The target was a PilZ domain-containing protein from Sandaracinus amylolyticus: MILKHPDGESAGVTQNVSLGGALIEIKDRVTFGAEVRLRLRLAPLKEDAEIPATVRWIKDGLVGVQFGSLRAKEVWAFNQMFKDAPKV

The starting design was a 93-residue minibinder: SNSYLFLFFNGTEHGDMVLLILASRLGVSVVETPGRRMRIAGPASRRRVIRAIRELLRDMREQYRRARRANPEEAAFLKEMIRNAERLLRLLQ

Backbone model:
Amino acid sequence: MILKHPDGESAGVTQNVSLGGALIEIKDRVTFGAEVRLRLRLAPLKEDAEIPATVRWIKDGLVGVQFGSLRAKEVWAFNQMFKDAPKV
Amino acid sequence: SNSYLFLFFNGTEHGDMVLLILASRLGVSVVETPGRRMRIAGPASRRRVIRAIRELLRDMREQYRRARRANPEEAAFLKEMIRNAERLLRLLQ
Repeated sequence: MILKHPDGESAGVTQNVSLGGALIEIKDRVTFGAEVRLRLRLAPLKEDAEIPATVRWIKDGLVGVQFGSLRAKEVWAFNQMFKDAPKV
Repeated sequence: SNSYLFLFFNGTEHGDMVLLILASRLGVSVVETPGRRMRIAGPASRRRVIRAIRELLRDMREQYRRARRANPEEAAFLKEMIRNAERLLRLLQ
């Protein structure tokens, strides 16, 4: 995944994702409250999704972001990915 | 043995963030359910989850203390995250 922020782009690894946000591992510093764009590969889609987000957590190389509005295709793609999650 | 543990929040951004961090620290996934409640799905014991919540609370409280005067927006978000984590801990104890 690629994080686009005002100072440039940072490459990183997604640790976790939900419909409301993501936790990503990146090396570059970011600021709480920064408005960013997250470029993710969502397996059901042919092209990367670009999702607006706000930085809400920073610790030990991990950055938590809160997603802005998702497009319908992005919500659908996430739900396809989630349907294979372990059941109780 | 391994067990799956379900944690439900009211769907707030603060609760979502707590869940994402906890799942990452526990090495498990976050699963969306009907009604948009989020839960942790994966092998985790109740004891491991409680310990992870307590550790996260310590980290959040330290960051809140540092942010309280310097970054009011960060402090406010952390305060609500702390409230969500405390509520979750009460449900598990």

The site lay mostly across the target's strands. The binder's first helix ran from target Gln15, Asn16 and Val17 toward Trp57, an aromatic side chain that its other helices also touched. Target Phe32, Arg56 and Gln66 lay nearby, while the binder's strands reached target Ser18, Leu19, Phe82 and Val88. Every structure and binding outcome here was computed, not measured. Each trial changed the binder and was compared with the best design so far, the reference.

The first trial was Leu20Val + Ser24Glu + Asp59Glu. Leu20 had rested on target Asn16, Val17, Gly21 and Ala22, Ser24 had hydrogen-bonded to target Gln15, and Asp59 had touched target Lys59. Adding these changes was predicted to make binding far weaker. No reliable pose emerged. Valine, shorter and less comfortable in a helix, may have covered leucine's patch poorly.

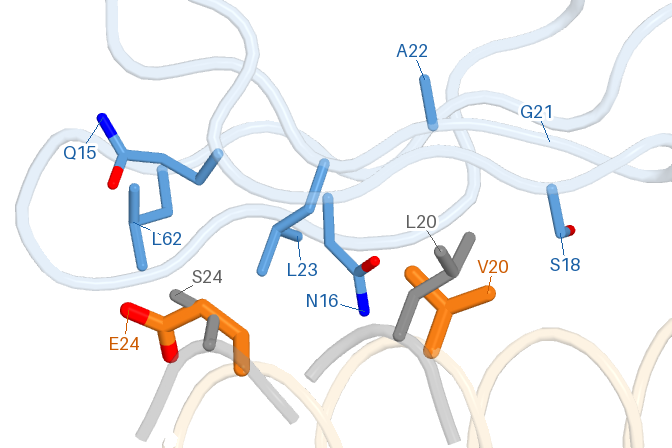
Leu20Val + Ser24Glu near target Gln15, Asn16 and Ala22, with old side chains gray, new ones orange and target residues blue. In every panel, a dashed line is a polar contact in that particular model; some don't hold up in repeat predictions, and the text doesn't count them.

Trial 2 was Met17Phe + Met60Tyr. Both methionines had touched target Trp57, and Met17 also lay against target Gly64 and Val65. Predicted affinity fell sharply from the reference. The complex could not be placed with confidence; rigid rings perhaps did not fit where flexible chains had.

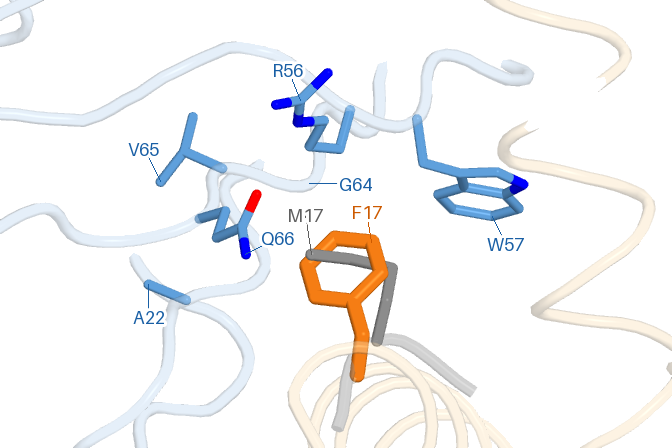
Met17Phe near target Trp57, Gly64 and Val65.

Trial 3 was Leu20Tyr + Ser29Lys + Glu74Thr + Leu78Asn. Besides Leu20's patch, this involved target Phe32, touched by Glu74, and target Trp57, touched by Leu78; Ser29 had no steady partner. The modelled interaction suffered. The pose shifted, Tyr20 left target Gly21 and Ala22, and Thr74 and Asn78 hydrogen-bonded to target Arg56. Those bonds apparently could not repay the lost nonpolar contact.

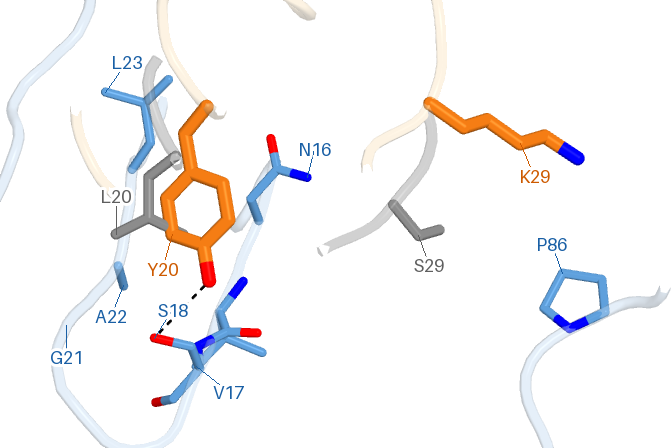
Leu20Tyr + Ser29Lys near target Asn16, Val17 and Leu23.

Trial 4 was Leu20Asn + Val31Ala + Arg39Glu + Phe77Tyr. Leu20 held its usual patch, Phe77 lay on target Phe32 and Arg56, and the other two had no stable contacts. Placed in the reference, the set shifted predicted binding unfavorably. The binder moved, and Asn20 traded packing on target Val17 and Ala22 for hydrogen bonds to target Ser18 and Gly21, possibly a poor exchange.

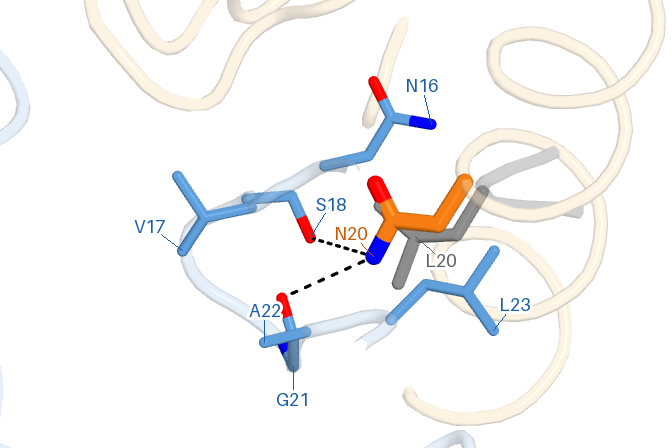
Leu20Asn near target Asn16, Ser18 and Gly21.

Trial 5 was Glu32Val + Glu74Ile. Glu32 had touched target Leu19 and Phe82, bonding to the Leu19 backbone, and Glu74 had met target Phe32. This was likely a poorer binder than the reference. Val32 kept only Phe82, and although Ile74 stayed on target Phe32, binder Phe77 lost it. Extra hydrophobicity seemed little use without the right shape.

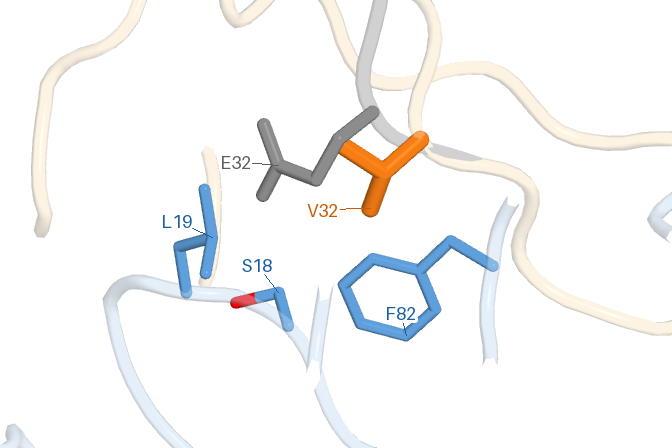
Glu32Val near target Leu19 and Phe82.

Trial 6 was Asp16Glu + Glu32His. Asp16 had only grazed target Gly20, while Glu32 bridged target Leu19 and Phe82. Adding the pair was predicted to tighten binding, and it became the reference. Glu16 hydrogen-bonded to target Ser18 and the Gly20 backbone, and His32 settled against target Ser18 and Phe82. Glutamate's extra carbon plausibly brought those partners within reach, though either change could have earned the gain.

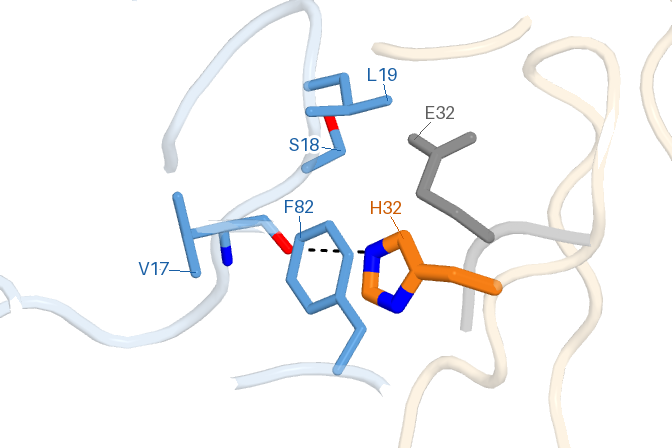
Glu32His near target Ser18, Leu19 and Phe82.

Trial 7 was Glu13Pro + Gln63Lys + Phe77Tyr + Asn84Gln. Glu13 had touched target Gln66, Gln63 had met target Trp57 and the Ile58 backbone, Phe77 lay on target Phe32 and Arg56, and Asn84 had no regular partner. Computed affinity improved, and all four changes were carried forward. Lys63 added contact with target Lys59, and Tyr77 a hydrogen bond to target Gln66. Pro13 may also have steadied the start of its helix, a place that suits proline.

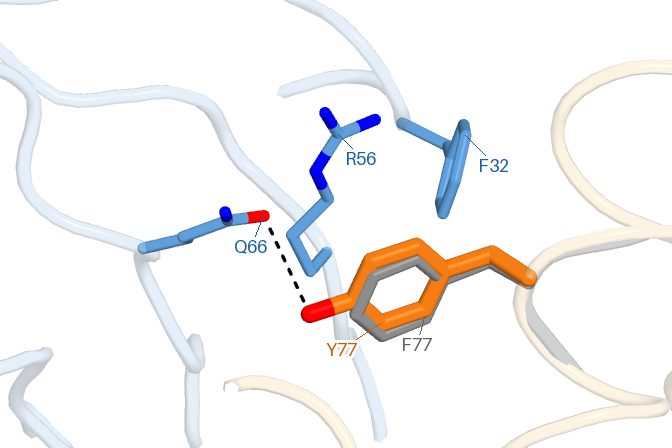
Phe77Tyr near target Phe32, Arg56 and Gln66.

Trial 8 was Leu5Phe + Arg36Gly + Met38Val. Arg36 had touched target Leu19 and Met38 target Ser18, while Leu5 made no lasting contact. The predicted interaction was essentially unaffected, so the reference stayed. Both shortened residues nearly lost their partners, suggesting that these strand contacts contributed little.

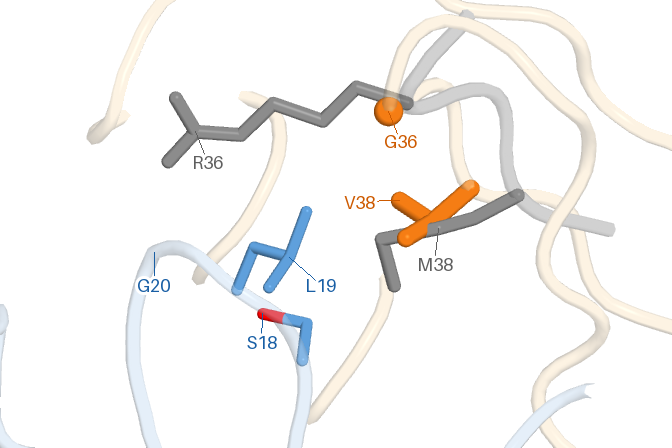
Arg36Gly + Met38Val near target Ser18 and Leu19.

Trial 9 was His32Gln + Lys63Phe + Asn71Ser. His32 had touched target Ser18 and Phe82 and bonded to the Val17 backbone; Lys63 had bonded to target Ile58, and Asn71 had brushed target Phe32. Together they moved modelled binding unfavorably. Gln32 reached the target's Leu19 backbone instead, while Phe63, lacking a side-chain donor, lost the Ile58 bond. Either difference could have mattered.

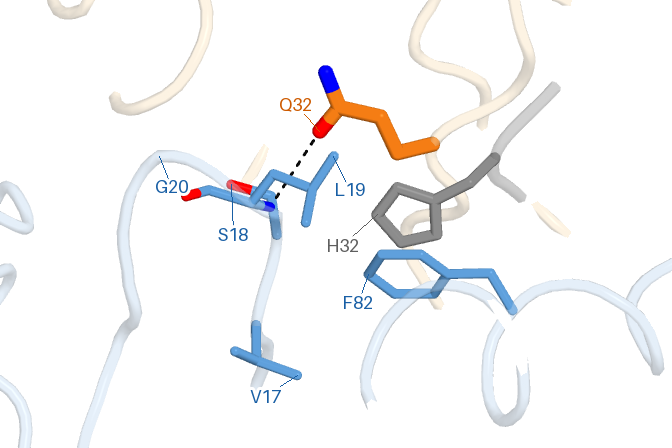
His32Gln near target Val17, Leu19 and Phe82.

Trial 10 was Leu20Tyr + Arg39Val + Glu74Asp. Leu20 had covered target Asn16, Val17 and Ala22, Arg39 had skimmed target Val88, and Glu74 had touched target Phe32. The variant was expected to be a much poorer binder. Asp74 gained a salt bridge to target Arg56, but Pro13, Glu16 and Met17 all lost contacts, as though bulky Tyr20 had displaced their helix.

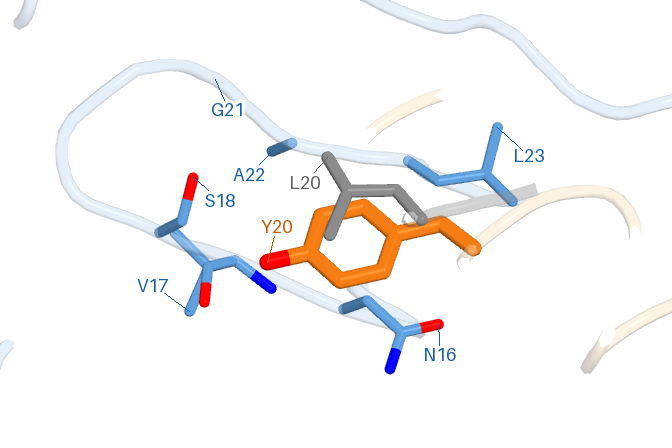
Leu20Tyr near target Val17, Ser18 and Leu23.

Trial 11 was Gly11Ala + Met38Val + Lys63Gln + Tyr77Phe. Gly11 had no steady contact, Met38 touched target Ser18, and Lys63 and Tyr77 bonded to target Ile58 and Gln66, respectively. Adding these made no real difference to predicted binding, and none was kept. Both hydrogen bonds vanished while packing on target Trp57, Phe32 and Arg56 remained, so neither bond appeared essential.

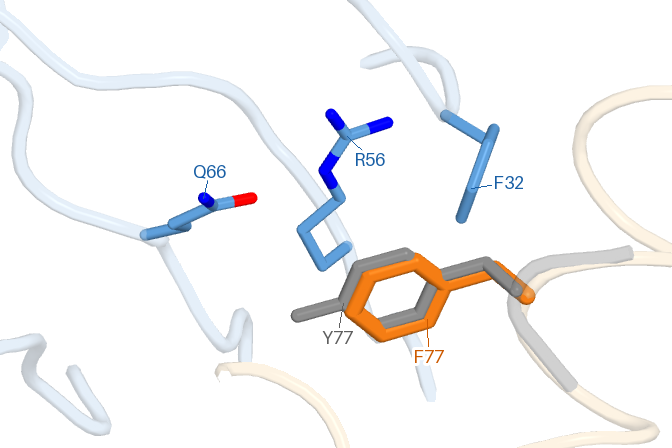
Tyr77Phe near target Phe32, Arg56 and Gln66.

Trial 12 was Met17Phe + Asp59Ser + Tyr77Arg. Met17 had lain on target Trp57, Gly64 and Val65, Asp59 on target Lys59, and Tyr77 on target Phe32 and Arg56. Computed affinity dropped far below the reference. As with the earlier Phe17 variant, no trustworthy pose formed. The ring may have been too bulky, and Arg77 could also have repelled target Arg56.

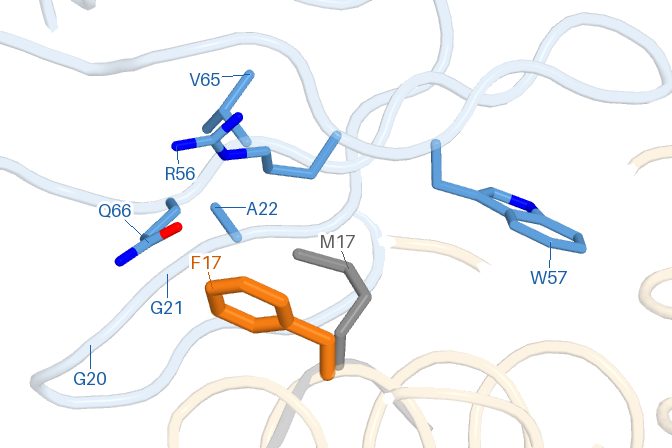
Met17Phe, overlaid on the earlier design's pose, near target Trp57 and Val65.

Trial 13 was Gly11Ala + Val28Gly, at loop positions with no consistent target contact. The modelled interaction was about the same, and the reference stood. Gly28 just brushed target Asn16; these loops seemed tolerant of small side chains.

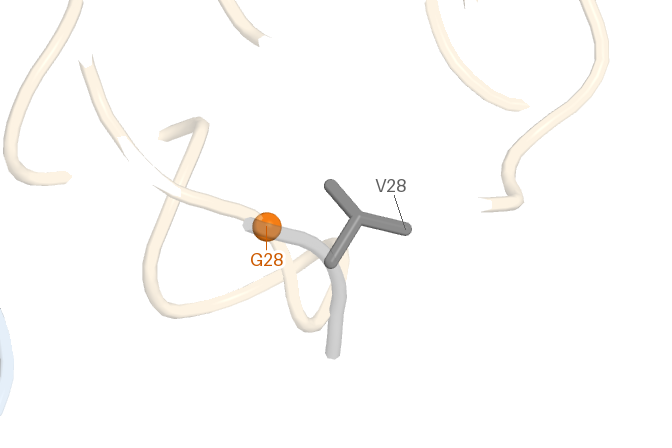
Val28Gly, with no target residue close enough to draw.

Trial 14 was Ile21Glu + Ala41Val + Lys63Ile + Tyr77Phe. Ile21 had packed against target Leu23 and Trp57, Ala41 had grazed target Val88, and Lys63 and Tyr77 held their bonds to target Ile58 and Gln66. The set shifted predicted binding unfavorably. Glu21 hydrogen-bonded to Trp57 but left Leu23. Since losing the bonds from 63 and 77 had been tolerated before, a charge in this nonpolar spot was a plausible cause.

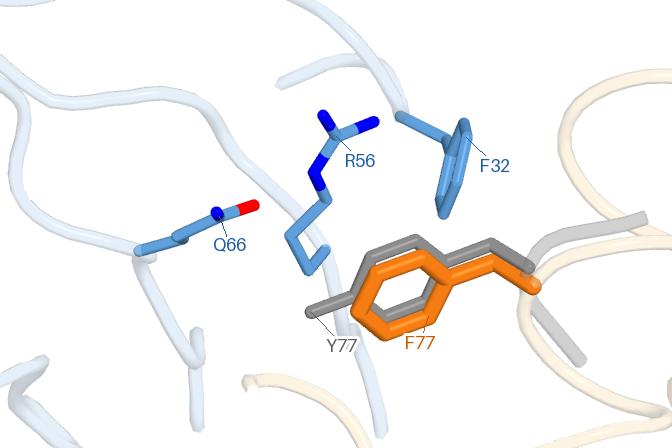
Tyr77Phe near target Phe32, Arg56 and Gln66.

Trial 15 was Glu16Gln + Leu20Arg + Glu74Asp. Glu16 had bonded to target Ser18 and Gly20, with Leu20 on target Val17 and Glu74 on target Phe32. This was likely a weaker binder than the reference. Arg20 bonded to target Ser18 and Gly21 but left Val17, and Gln16 lost both its bonds. Arginine may have crowded out its neighbor.

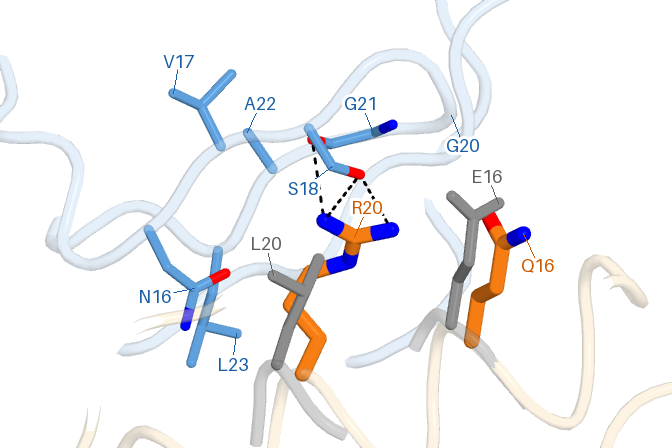
Leu20Arg + Glu16Gln near target Ser18, Gly20 and Gly21.

Trial 16 was Glu16Tyr + Ala23Val + Glu74Tyr. Glu16 had engaged target Ser18 and Gly20, Ala23 had skimmed target Asn16, and Glu74 had touched target Phe32. Adding them was predicted to weaken binding greatly. No dependable pose was found, perhaps because three larger side chains could not be accommodated.

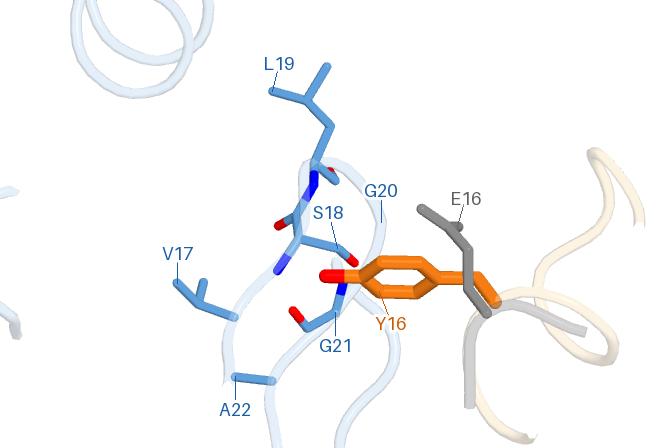
Glu16Tyr, overlaid on the earlier design's pose, near target Ser18 and Gly20.

Trial 17 was Arg25Trp + Lys63Phe + Glu74Val. Arg25 had brushed target Trp57 and Lys59, Lys63 had packed on both, and Glu74 on target Phe32. Predicted affinity diminished. Trp25 found no steady partner. Phe63 reached target Phe32, while Tyr77 lost that contact and its bond to target Gln66, so the new side chains may have disturbed an existing fit.

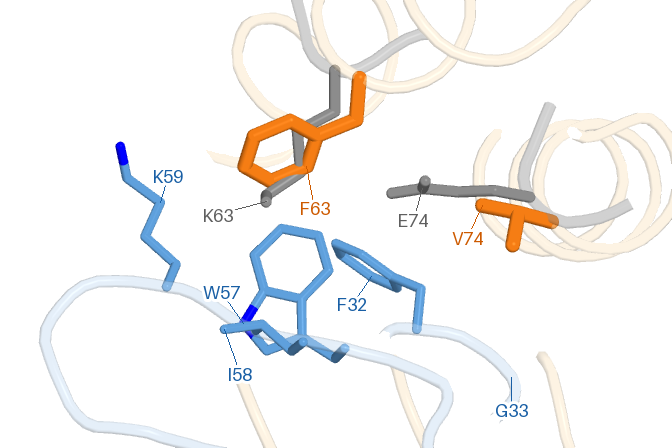
Lys63Phe + Glu74Val near target Phe32, Trp57 and Lys59.

Trial 18 was Glu16Gln + Ser24Tyr + Met60Glu. Glu16 had bonded to target Ser18 and Gly20, Ser24 had lightly touched target Gln15 and its neighbors, and Met60 had rested on target Trp57. The computed interaction suffered. Gln16 kept both bonds, and Tyr24 spread over target Gln15, Leu23 and Leu62. Glu60 bonded to Trp57, but binder Leu56 and Lys63 lost that ring, suggesting again that a carboxylate disrupted the packing there.

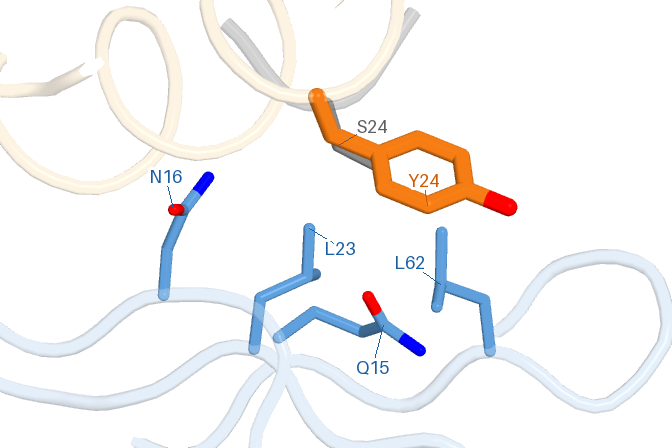
Ser24Tyr near target Gln15, Leu23 and Leu62.

Trial 19 was Thr12Ser + Val28Gly + Glu55Asp, none at a position with steady target contact. Placed in the reference, they shifted predicted binding favorably and were kept. Gly28 grazed target Asn16 and binder Val30 packed against it, but both contacts had appeared before without benefit, so they did not explain the gain.

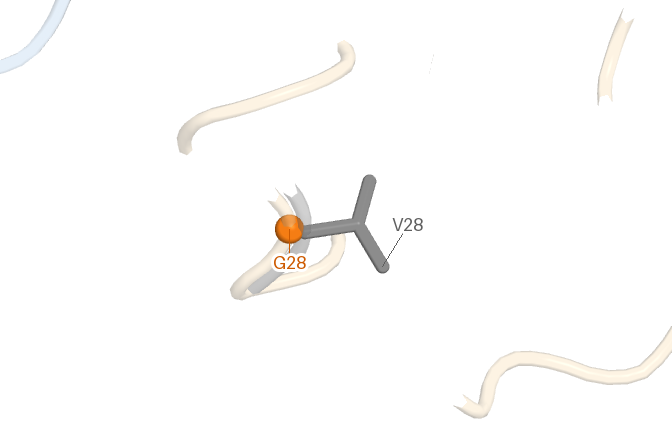
Val28Gly, with no target residue near enough to show.

That design was the best overall, predicted to bind far better than the start, with a confidently modelled interface. It combined the changes from trials 6, 7 and 19: SNSYLFLFFNGSPHGEMVLLILASRLGGSVVHTPGRRMRIAGPASRRRVIRAIRDLLRDMREKYRRARRANPEEAAYLKEMIRQAERLLRLLQ

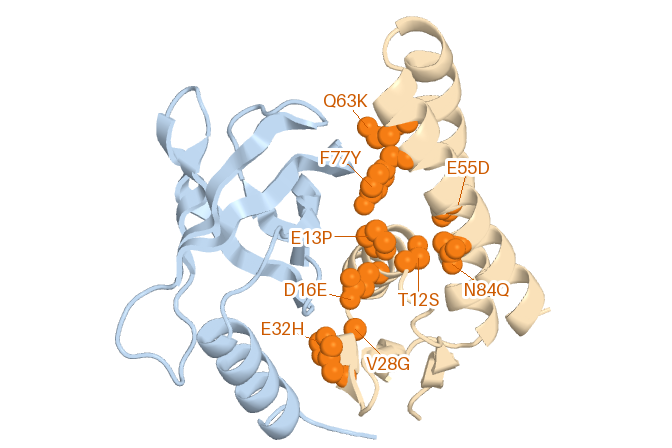
The final complex, with the target pale blue, the binder pale orange and side chains differing from the start as orange spheres.

Because changes always came in groups, the lessons for single positions remained inferences. The predictions favored nonpolar packing around target Trp57, supplied by binder Ile21, Leu56, Met60, Leu78 and Met81, with Lys63 alongside. They favored flexible Met17 against target Gly64 and Val65, and Leu20 over target Asn16 through Ala22. At the polar edge, they preferred Glu16 reaching target Ser18, a small Ser24 by target Gln15, and His32 between the target's Val17 backbone and Phe82. Near target Phe32 and Arg56, they favored keeping Glu74 and an aromatic ring at binder position 77.

The predictions disfavored variants with phenylalanine at binder position 17 or 63, glutamate at 21 or 60, or any tested replacement of Leu20 or Glu74. New hydrogen bonds and salt bridges did not rescue designs that gave up existing packing.